A tyrosine flanked in sequence by two other tyrosines marks this site on an RNA polymerase sigma factor from Paenibacillus. Around it lie leucines and charged or polar side chains, mostly on helices.

Target sequence: MCCEEQWMLRCRSGDKDAFYKLVEPYLDRVYSTSTAILRSTHLAEDAVQNAMIEAYQAIMNGKEIRNFGSWFKKVAAMRAMDLARKRSRLSKRTADFGEWEPVDHQRQPVDTMLENEEKSLLFAQVMSLPIRYRSVILLYYYQEMSLDEISEVLGVKKGTVKSRLHTARSKLLKLQQSNHSKRVIFHV

Starting binder sequence: DDDDDDDDNYMIKMDLFIRAVFVLLRKGDDMSDEEFQKILKKIQELAKKIIEEAEKYLEKVLNI

Predicted starting complex, target first:
């Protein structure tokens, strides 16, 4: 229970191994979440790297962090969204990157995204959603963030987070129905 | 009259279904086989109920 506080104190004393012990429990989920949001392992690595640098600096500057895990997950999500917004701006200037273009890009989002989630149909369906919907699903259900935390990460009002979650659930329901092409006509 | 409650009901079931799948994604490697199968059965039950309710709702909307 106090291990994280002890790791932070050792980190401030210059023990870089303490820092890695502190972040290590969260890296896999933070990386998986970032990869799913960004549909890019390269950008996800950058987001996680940026989050680790920010966390290290915050600790070394004496920031008090009551719940490191929750704080670090939020930082990593915010860095992932920064990269998503930067990519969106660049795509708008050069081409509409929000659309999947089968011609020029040799990026393999399907291959990249299949690493840990290949075994779950629902996760693949989440990955198929537009970023504004897949991000709220992943932050809410996978990272277990509060609506207030998601509002902060995305820079939208809490009501918008609620609305996006509702819409995302509806879209996932429709995808579930189309995959289970079972139709029972029932006359009573 | 009773049909109006179903929209909220299956959104609740959809919420629970998504939560259960993400429990397996977060913790599946650390679970016993018994715990894993229990959650998997819950997911399957919710999926079946969601599909049945959606088909019932669709019949009502389309007058089938």
């Amino acid at each position: 229970m106090c291990c994280e506080e002890q790791w932070m104190l050792r980190c401030r004393s210059g023990d870089k191994d303490a820092f890695y012990k502190l972040v290590e429990p969260y890296l896999d989920r933070v990386y998986s979440t970032s990869t799913a949001i960004l549909r890019s392992t390269h950008l996800a690595e950058d987001a996680v790297q940026n989050a680790m640098i920010e966390a290290y600096q915050a600790i070394m500057n004496g920031k008090e962090i009551r719940n490191f895990g929750s704080w670090f997950k939020k930082v990593a999500a915010m860095r992932a969204m920064d990269l998503a917004r930067k990519r969106s701006r660049l795509s708008k200037r050069t081409a509409d990157f929000g659309e999947w273009e089968p011609v020029d890009h040799q990026r393999q989002p399907v291959d990249t995204m299949l690493e840990n989630e290949e075994k779950s149909l629902l996760f693949a369906q989440v990955m198929s959603l537009p970023i504004r919907y897949r991000s709220v699903i992943l932050l809410y259900y996978y990272q277990e963030m509060s609506l207030d935390e998601i509002s902060e990460v995305l820079g939208v009002k809490k009501g918008t987070v609620k609305s996006r979650l509702h819409t995302a659930r509806s879209k996932l329901l429709k995808l579930q129905q189309s995959n289970h092409s079972k139709r029972v006509i029932f006359h009573v | 009259d009773d049909d109006d409650d179903d929209d909220d009901n299956y959104m609740i079931k959809m919420d629970l279904f998504i939560r259960a799948v993400f429990v397996l994604l977060r913790k599946g490697d650390d679970m016993s086989d018994e715990e894993f199968q229990k959650i998997l059965k819950k997911i399957q039950e919710l999926a079946k109920k969601i599909i049945e309710e959606a088909e019932k709702y669709l019949e009502k909307v389309l007058n089938i």

The binder is a 64-residue miniprotein with two helices, the first of which lies against the target's Tyr141. All structures and binding effects described here come from computer prediction, not from experiment. Each round mutates the working design, the best binder so far, and is compared with it.

## Round 1

What happens with asparagine in place of Phe17 and leucine in place of Ile51? The pair is computed to be strongly unfavorable and is dropped. Phe17, in the first helix, lies against the target's Leu122 and Gln176, while Ile51, in the second, meets its His180. The variant cannot be placed reliably. Replacing a large hydrophobic ring with a small amide is the likelier cause, though neither mutation is tested alone.

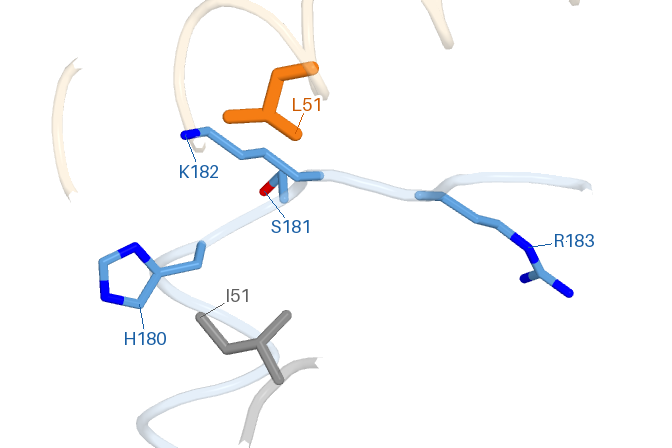
Leucine (orange) in place of Ile51 (gray), near the target's His180 and Lys182 (blue). Each close-up shows one of several predicted models, with close polar atoms joined by dashes; the text goes by what most predictions agree on, which may be fewer bonds.

## Round 2

How does the binder fare with tyrosine in place of Arg26 and glutamine in place of Ile64? The computed effect is unfavorable, so neither stays. Although close to the target's like-charged Arg29, Arg26 forms a salt bridge with its Glu144 and a hydrogen bond to its Tyr141 backbone. The variant's position is uncertain, but tyrosine cannot supply that positive charge. The terminal Ile64 has no lasting contact to lose.

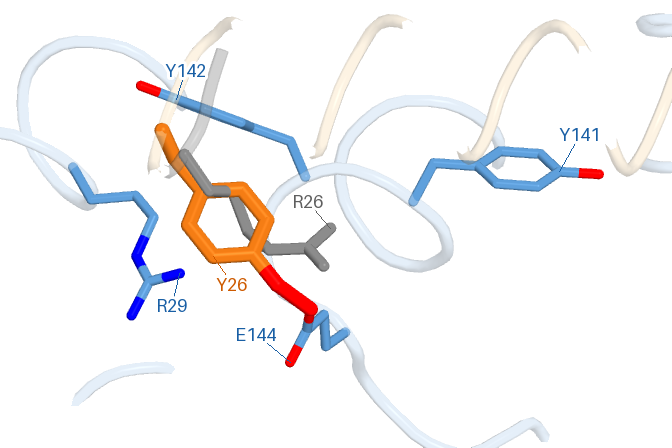
Tyrosine in place of Arg26, with the target's Arg29, Tyr141, Tyr142 and Glu144.

## Round 3

What about leucine in place of Phe22 and valine in place of Glu55? Together they are computed to be highly unfavorable and are discarded. Phe22 sits among the target's Phe123, Ile137, Leu138, Tyr141 and Tyr142, a hydrophobic pocket that leucine may underfill. However, no dependable complex emerges, and Glu55 could matter despite making no regular contact.

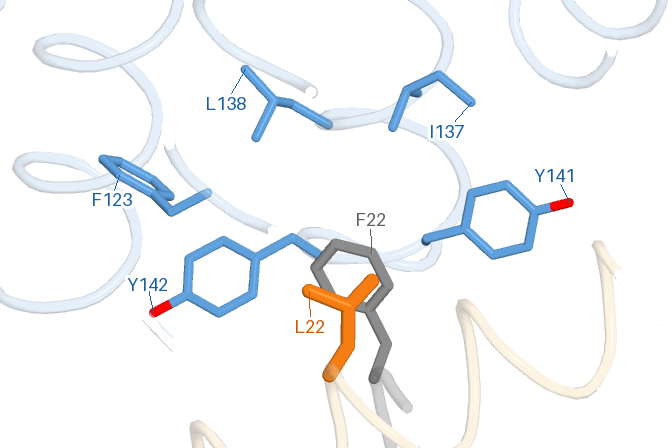
Leucine in place of Phe22, among the target's Phe123, Ile137, Leu138, Tyr141 and Tyr142.

## Round 4

What does arginine in place of Glu55 do alone? It is computed to be very unfavorable, and glutamate stays. Contacts do not explain this, since this second-helix glutamate has no persistent partner and the variant has no trustworthy placement. Its negative charge may suit the target's nearby Lys182 and Arg183. Valine also removes that charge, so round 3 cannot be blamed on position 22 alone.

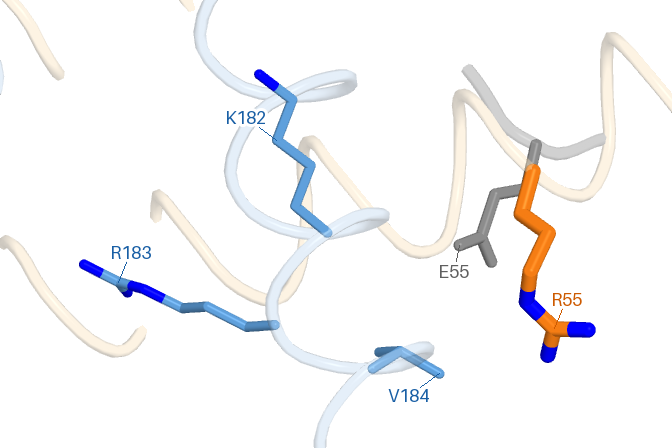
Arginine in place of Glu55, with the target's Lys182, Arg183 and Val184.

## Round 5

And arginine in place of Gln44? This mutation is computed to be favorable and enters the working design. From the second helix, glutamine makes no consistent contact, whereas arginine just reaches the target's Glu115 and Glu118. Contact is light, so attraction to this acidic patch is a plausible explanation.

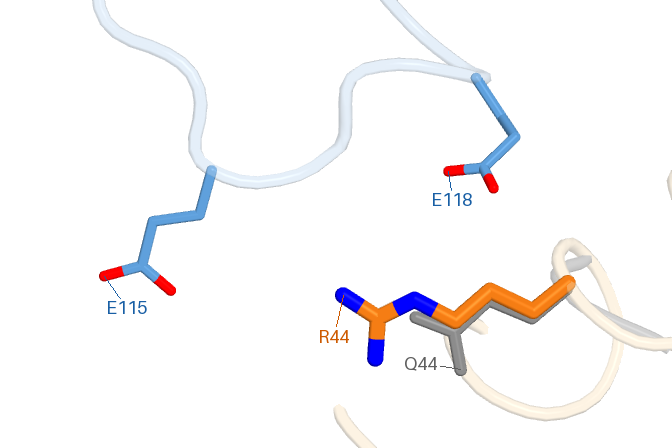
Arginine in place of Gln44, with the target's Glu115 and Glu118.

## Round 6

What follows from glycine in place of Ala54? The change is computed to be unfavorable, and alanine remains. Its methyl group rests against the target's Gln177, which glycine only grazes. Glycine also tends to destabilize helices, which may add to the cost in this design.

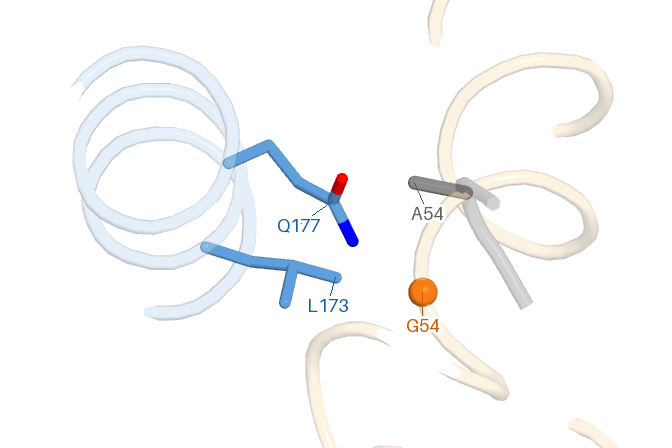
Glycine in place of Ala54, with the target's Leu173 and Gln177.

## Round 7

How do glutamine in place of Met11 and arginine in place of Ala47 perform? The combination is computed to be favorable, and both carry forward. Met11 simply lies against the target's His166 and Ser170. Glutamine hydrogen-bonds to the His166 backbone, Arg169 and Ser170, as suits so polar a patch. Arg47 reaches the target's Gln176 with a hydrogen bond where alanine had no regular contact, and the binder's Tyr10 gains one to Ser170. Either mutation could drive the gain.

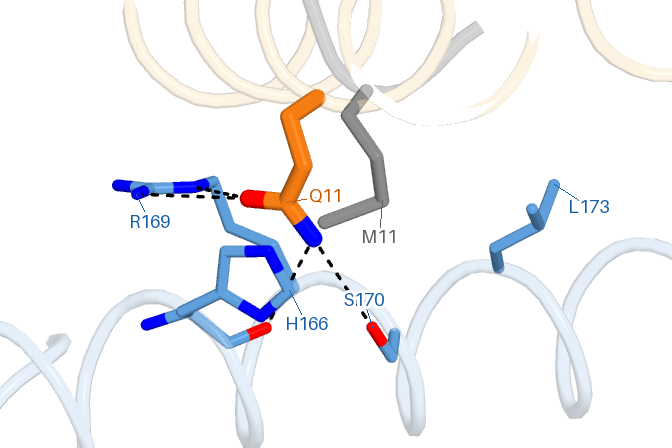
Glutamine in place of Met11, with the target's His166, Arg169 and Ser170.

## Round 8

What is the effect of leucine in place of Ile43? It is computed to be sharply unfavorable, so isoleucine is retained. Ile43 leans on the target's Glu118, and leucine loses that contact. The binder's Tyr10 also loses its bond to Ser170, and its Ile50 parts from the target's Leu173. Because these side chains are isomers, shape probably matters, perhaps in setting how the helices sit together.

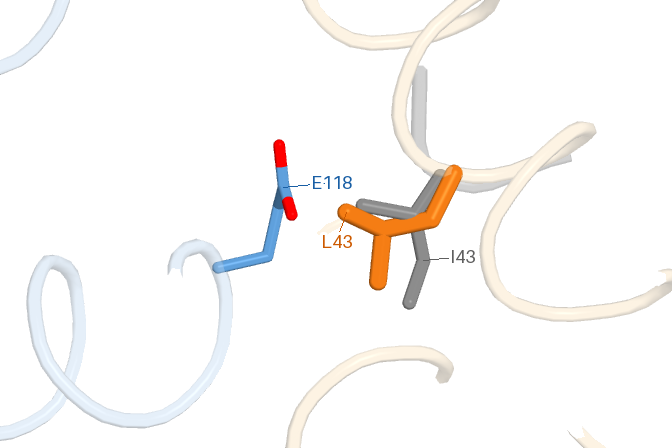
Leucine in place of Ile43, beside the target's Glu118.

## Round 9

What comes of alanine in place of Ile50 and aspartate in place of Leu58? The pair is computed to be favorable and joins the working design. Both second-helix positions give up contact: Ala50 only brushes the target's Leu173, and Asp58 loses leucine's faint touch on its Gln177. Meanwhile the binder's Arg19 gains a hydrogen bond to the target's Tyr140, and its Leu25 meets Tyr142. Less bulk may let the first helix settle better, though the mutations' shares are unknown.

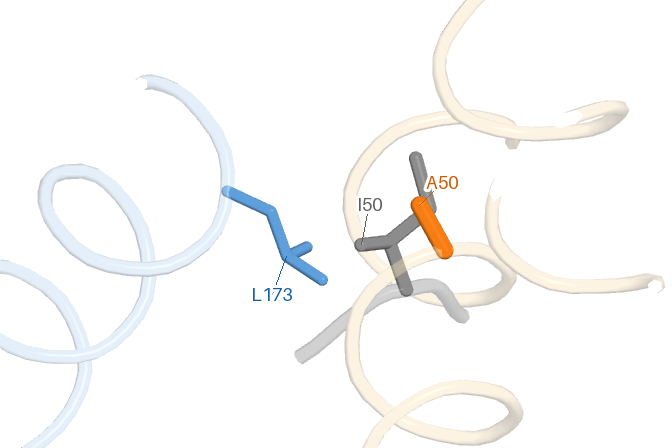
Alanine in place of Ile50, beside the target's Leu173.

## Round 10

How about tryptophan in place of Phe22 and glutamine in place of Arg26? These are computed to be severely unfavorable and are set aside. With no credible complex, the explanation rests on the old contacts. Tryptophan may crowd the pocket formed by the target's Ile137, Leu138, Tyr141 and Tyr142, while glutamine, like tyrosine earlier, cannot form the salt bridge to Glu144.

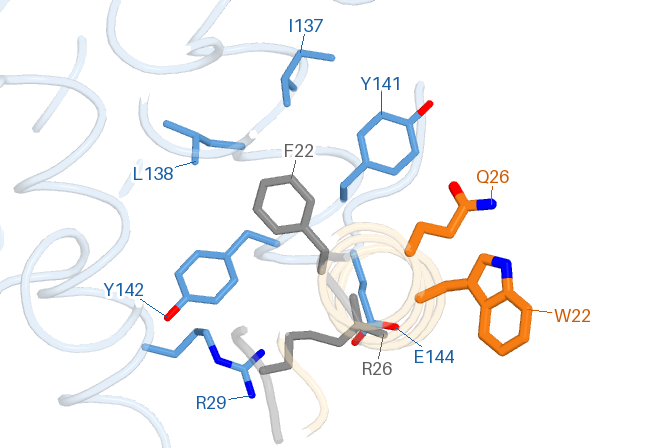
Tryptophan in place of Phe22 and glutamine in place of Arg26, with the target's Leu138, Tyr141, Tyr142 and Glu144.

## Round 11

What changes with leucine in place of Asp3 and leucine in place of Met14? The computed effect is neutral, and the working design stands. Leu14 keeps methionine's contacts with the target's Arg169 and Leu173 but misses Leu172. In the binder's opening loop, Leu3 newly meets Arg169, and neighboring Asp2 forms a salt bridge with it. The binder's Leu25 leaves Tyr142, and the gains and losses may cancel.

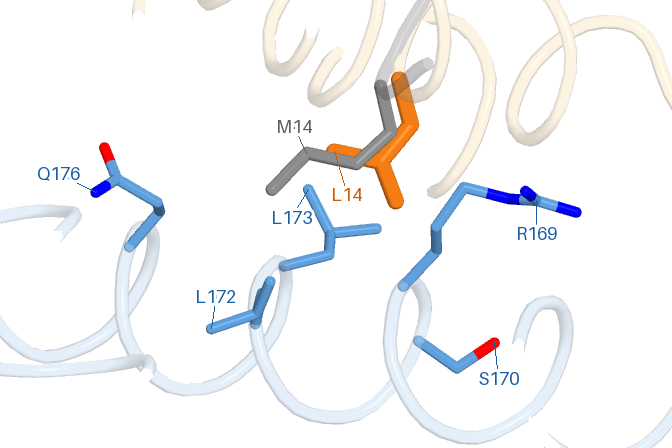
Leucine in place of Met14, with the target's Arg169, Leu172 and Leu173.

## Round 12

Where do arginine in place of Gln11 and glutamate in place of Leu25 lead? They are computed to make little difference and are not adopted. Arg11 loses glutamine's hydrogen bonds. Glu25, however, turns leucine's contact with the target's Lys119 into a salt bridge while still touching Tyr142, and the binder's Asp15 pairs with the target's Arg169. These new charge pairs may offset the loss.

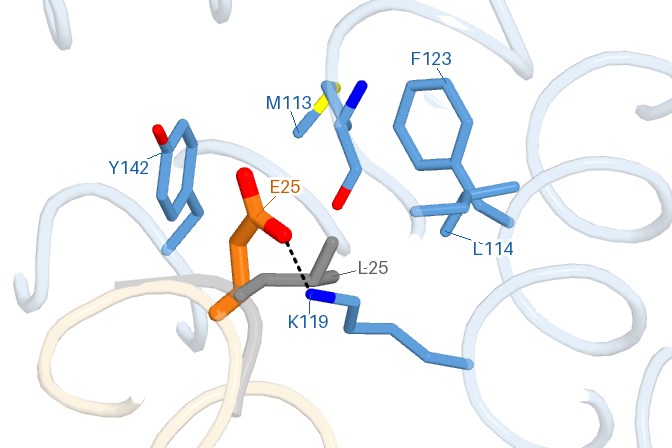
Glutamate in place of Leu25, with the target's Lys119 and Tyr142.

## Round 13

What results from isoleucine in place of Leu40 and glycine in place of Ala54? This pairing is computed to be favorable, and both are kept. Leu40 only skims the target's Asn116 and Glu118, whereas Ile40 settles against Asn116 as the binder's Phe36 leaves it. The binder's Leu24 also gains the target's Lys119. Gly54 loosens alanine's contact, now with Leu173. Glycine alone was unfavorable in round 6, so Ile40 may be responsible, but the surrounding binder has changed since then.

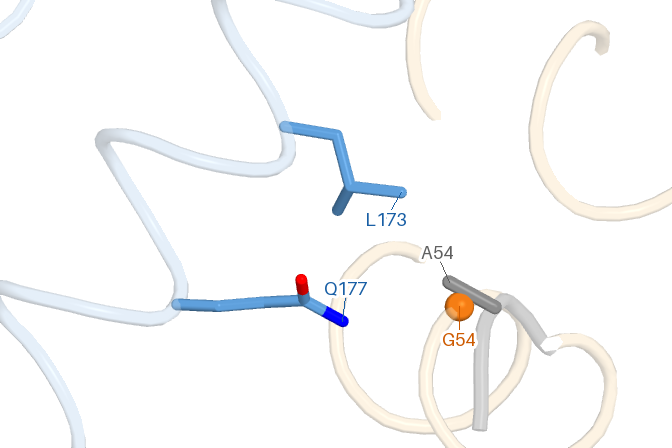
Glycine in place of Ala54, near the target's Leu173 and Gln177.

## Round 14

What do alanine in place of Arg19 and leucine in place of Lys60 bring? The outcome is computed to be unfavorable, and both are dropped. Ala19 still touches the target's Tyr141 but cannot make arginine's hydrogen bond to Tyr140, a possible source of the cost. Neither residue at binder position 60 engages the target. Ile40 also loses Asn116, though the binder's Asp58 gains a salt bridge to the target's Lys174.

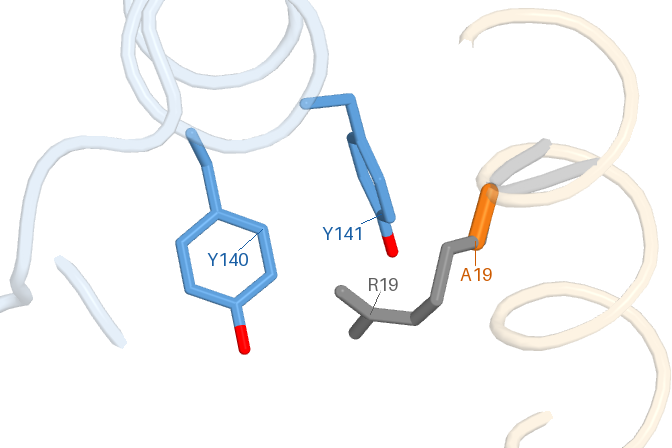
Alanine in place of Arg19, with the target's Tyr140 and Tyr141.

## Round 15

What if tyrosine in place of Phe17 accompanies alanine in place of Arg19? The net effect is computed to be neutral, leaving the working design unchanged. Ala19 again forfeits the bond to the target's Tyr140. Tyr17 preserves the ring's contacts with Leu122 and Gln176, and its hydroxyl adds a hydrogen bond to Gln176. That may compensate, although the absence of Leu60 could also explain the difference from round 14.

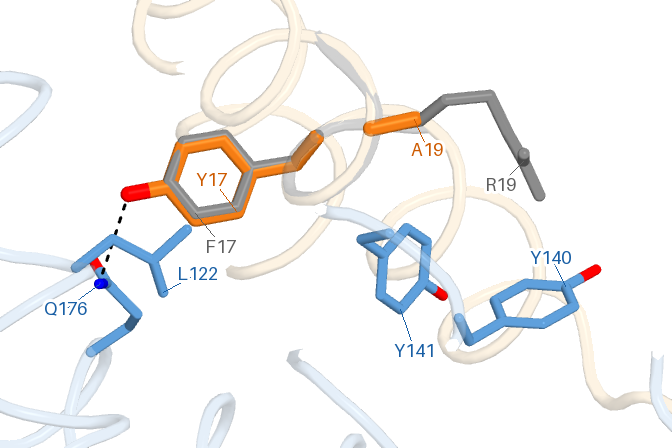
Tyrosine in place of Phe17 and alanine in place of Arg19, with the target's Leu122, Tyr140, Tyr141 and Gln176.

## Round 16

How does the binder respond to glutamine in place of Tyr10 and tyrosine in place of Arg19? The pair is computed to be strongly unfavorable and is discarded. Gln10 and Tyr19 still touch the target's Leu173 and Tyr141, respectively, but the hydrogen bonds to Ser170 and Tyr140 disappear. The binder shifts, with Ile40 leaving the target's Asn116 and Arg44 leaving Glu118. Losing both polar anchors may allow this movement.

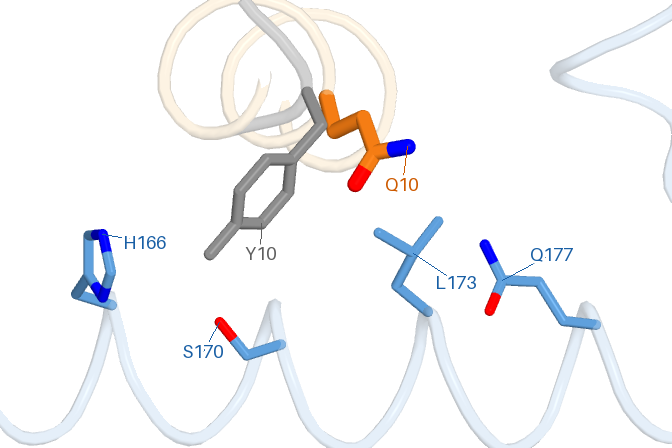
Glutamine in place of Tyr10, with the target's His166, Ser170 and Leu173.

## The resulting design

The best design comes from round 13 and carries Gln11, Ile40, Arg44, Arg47, Ala50, Gly54 and Asp58. Its interface is modelled with confidence, and its predicted binding is far more favorable than the starting binder's.

Final binder sequence: DDDDDDDDNYQIKMDLFIRAVFVLLRKGDDMSDEEFQKIIKKIRELRKKAIEEGEKYDEKVLNI

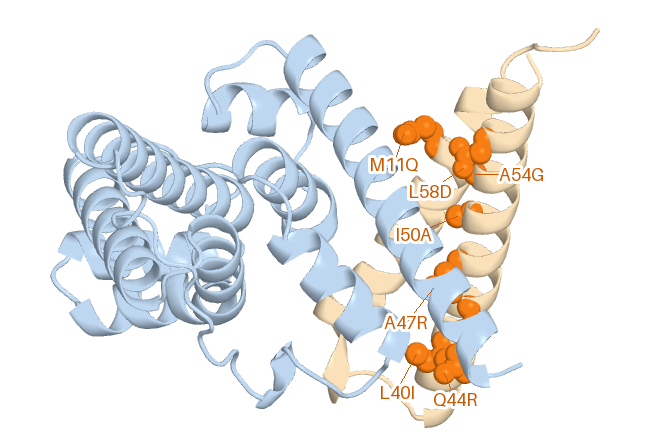
The final complex, with the target pale blue, the binder pale orange and the side chains that differ from the start as orange spheres.

## What this target wants

The predictions favor a first helix with a hydrophobic core: Phe22 in the pocket beside the target's Tyr141, an aromatic ring at position 17 and Ile18 against Leu122, and methionine or possibly leucine at position 14 against Leu173. Around that core they favor polar anchors, with the binder's Tyr10 and Gln11 bonding to the target's Ser170, Asp15 to Tyr141, Arg19 to Tyr140 and Arg26 to Glu144. Losing the bonds from position 11 or 19 appears tolerable when others form.

On the second helix, the clearest computed preferences are isoleucine at 43, arginine at 44 facing the target's Glu118, and glutamate at 55. Ile40, Arg47, Ala50 and Asp58 are supported only as members of pairs, and the evidence for Gly54 is mixed. The predictions argue against leucine at 43 and arginine at 55 and, less directly, against resizing Phe22, removing the ring at 10 or 17, or neutralizing Arg26.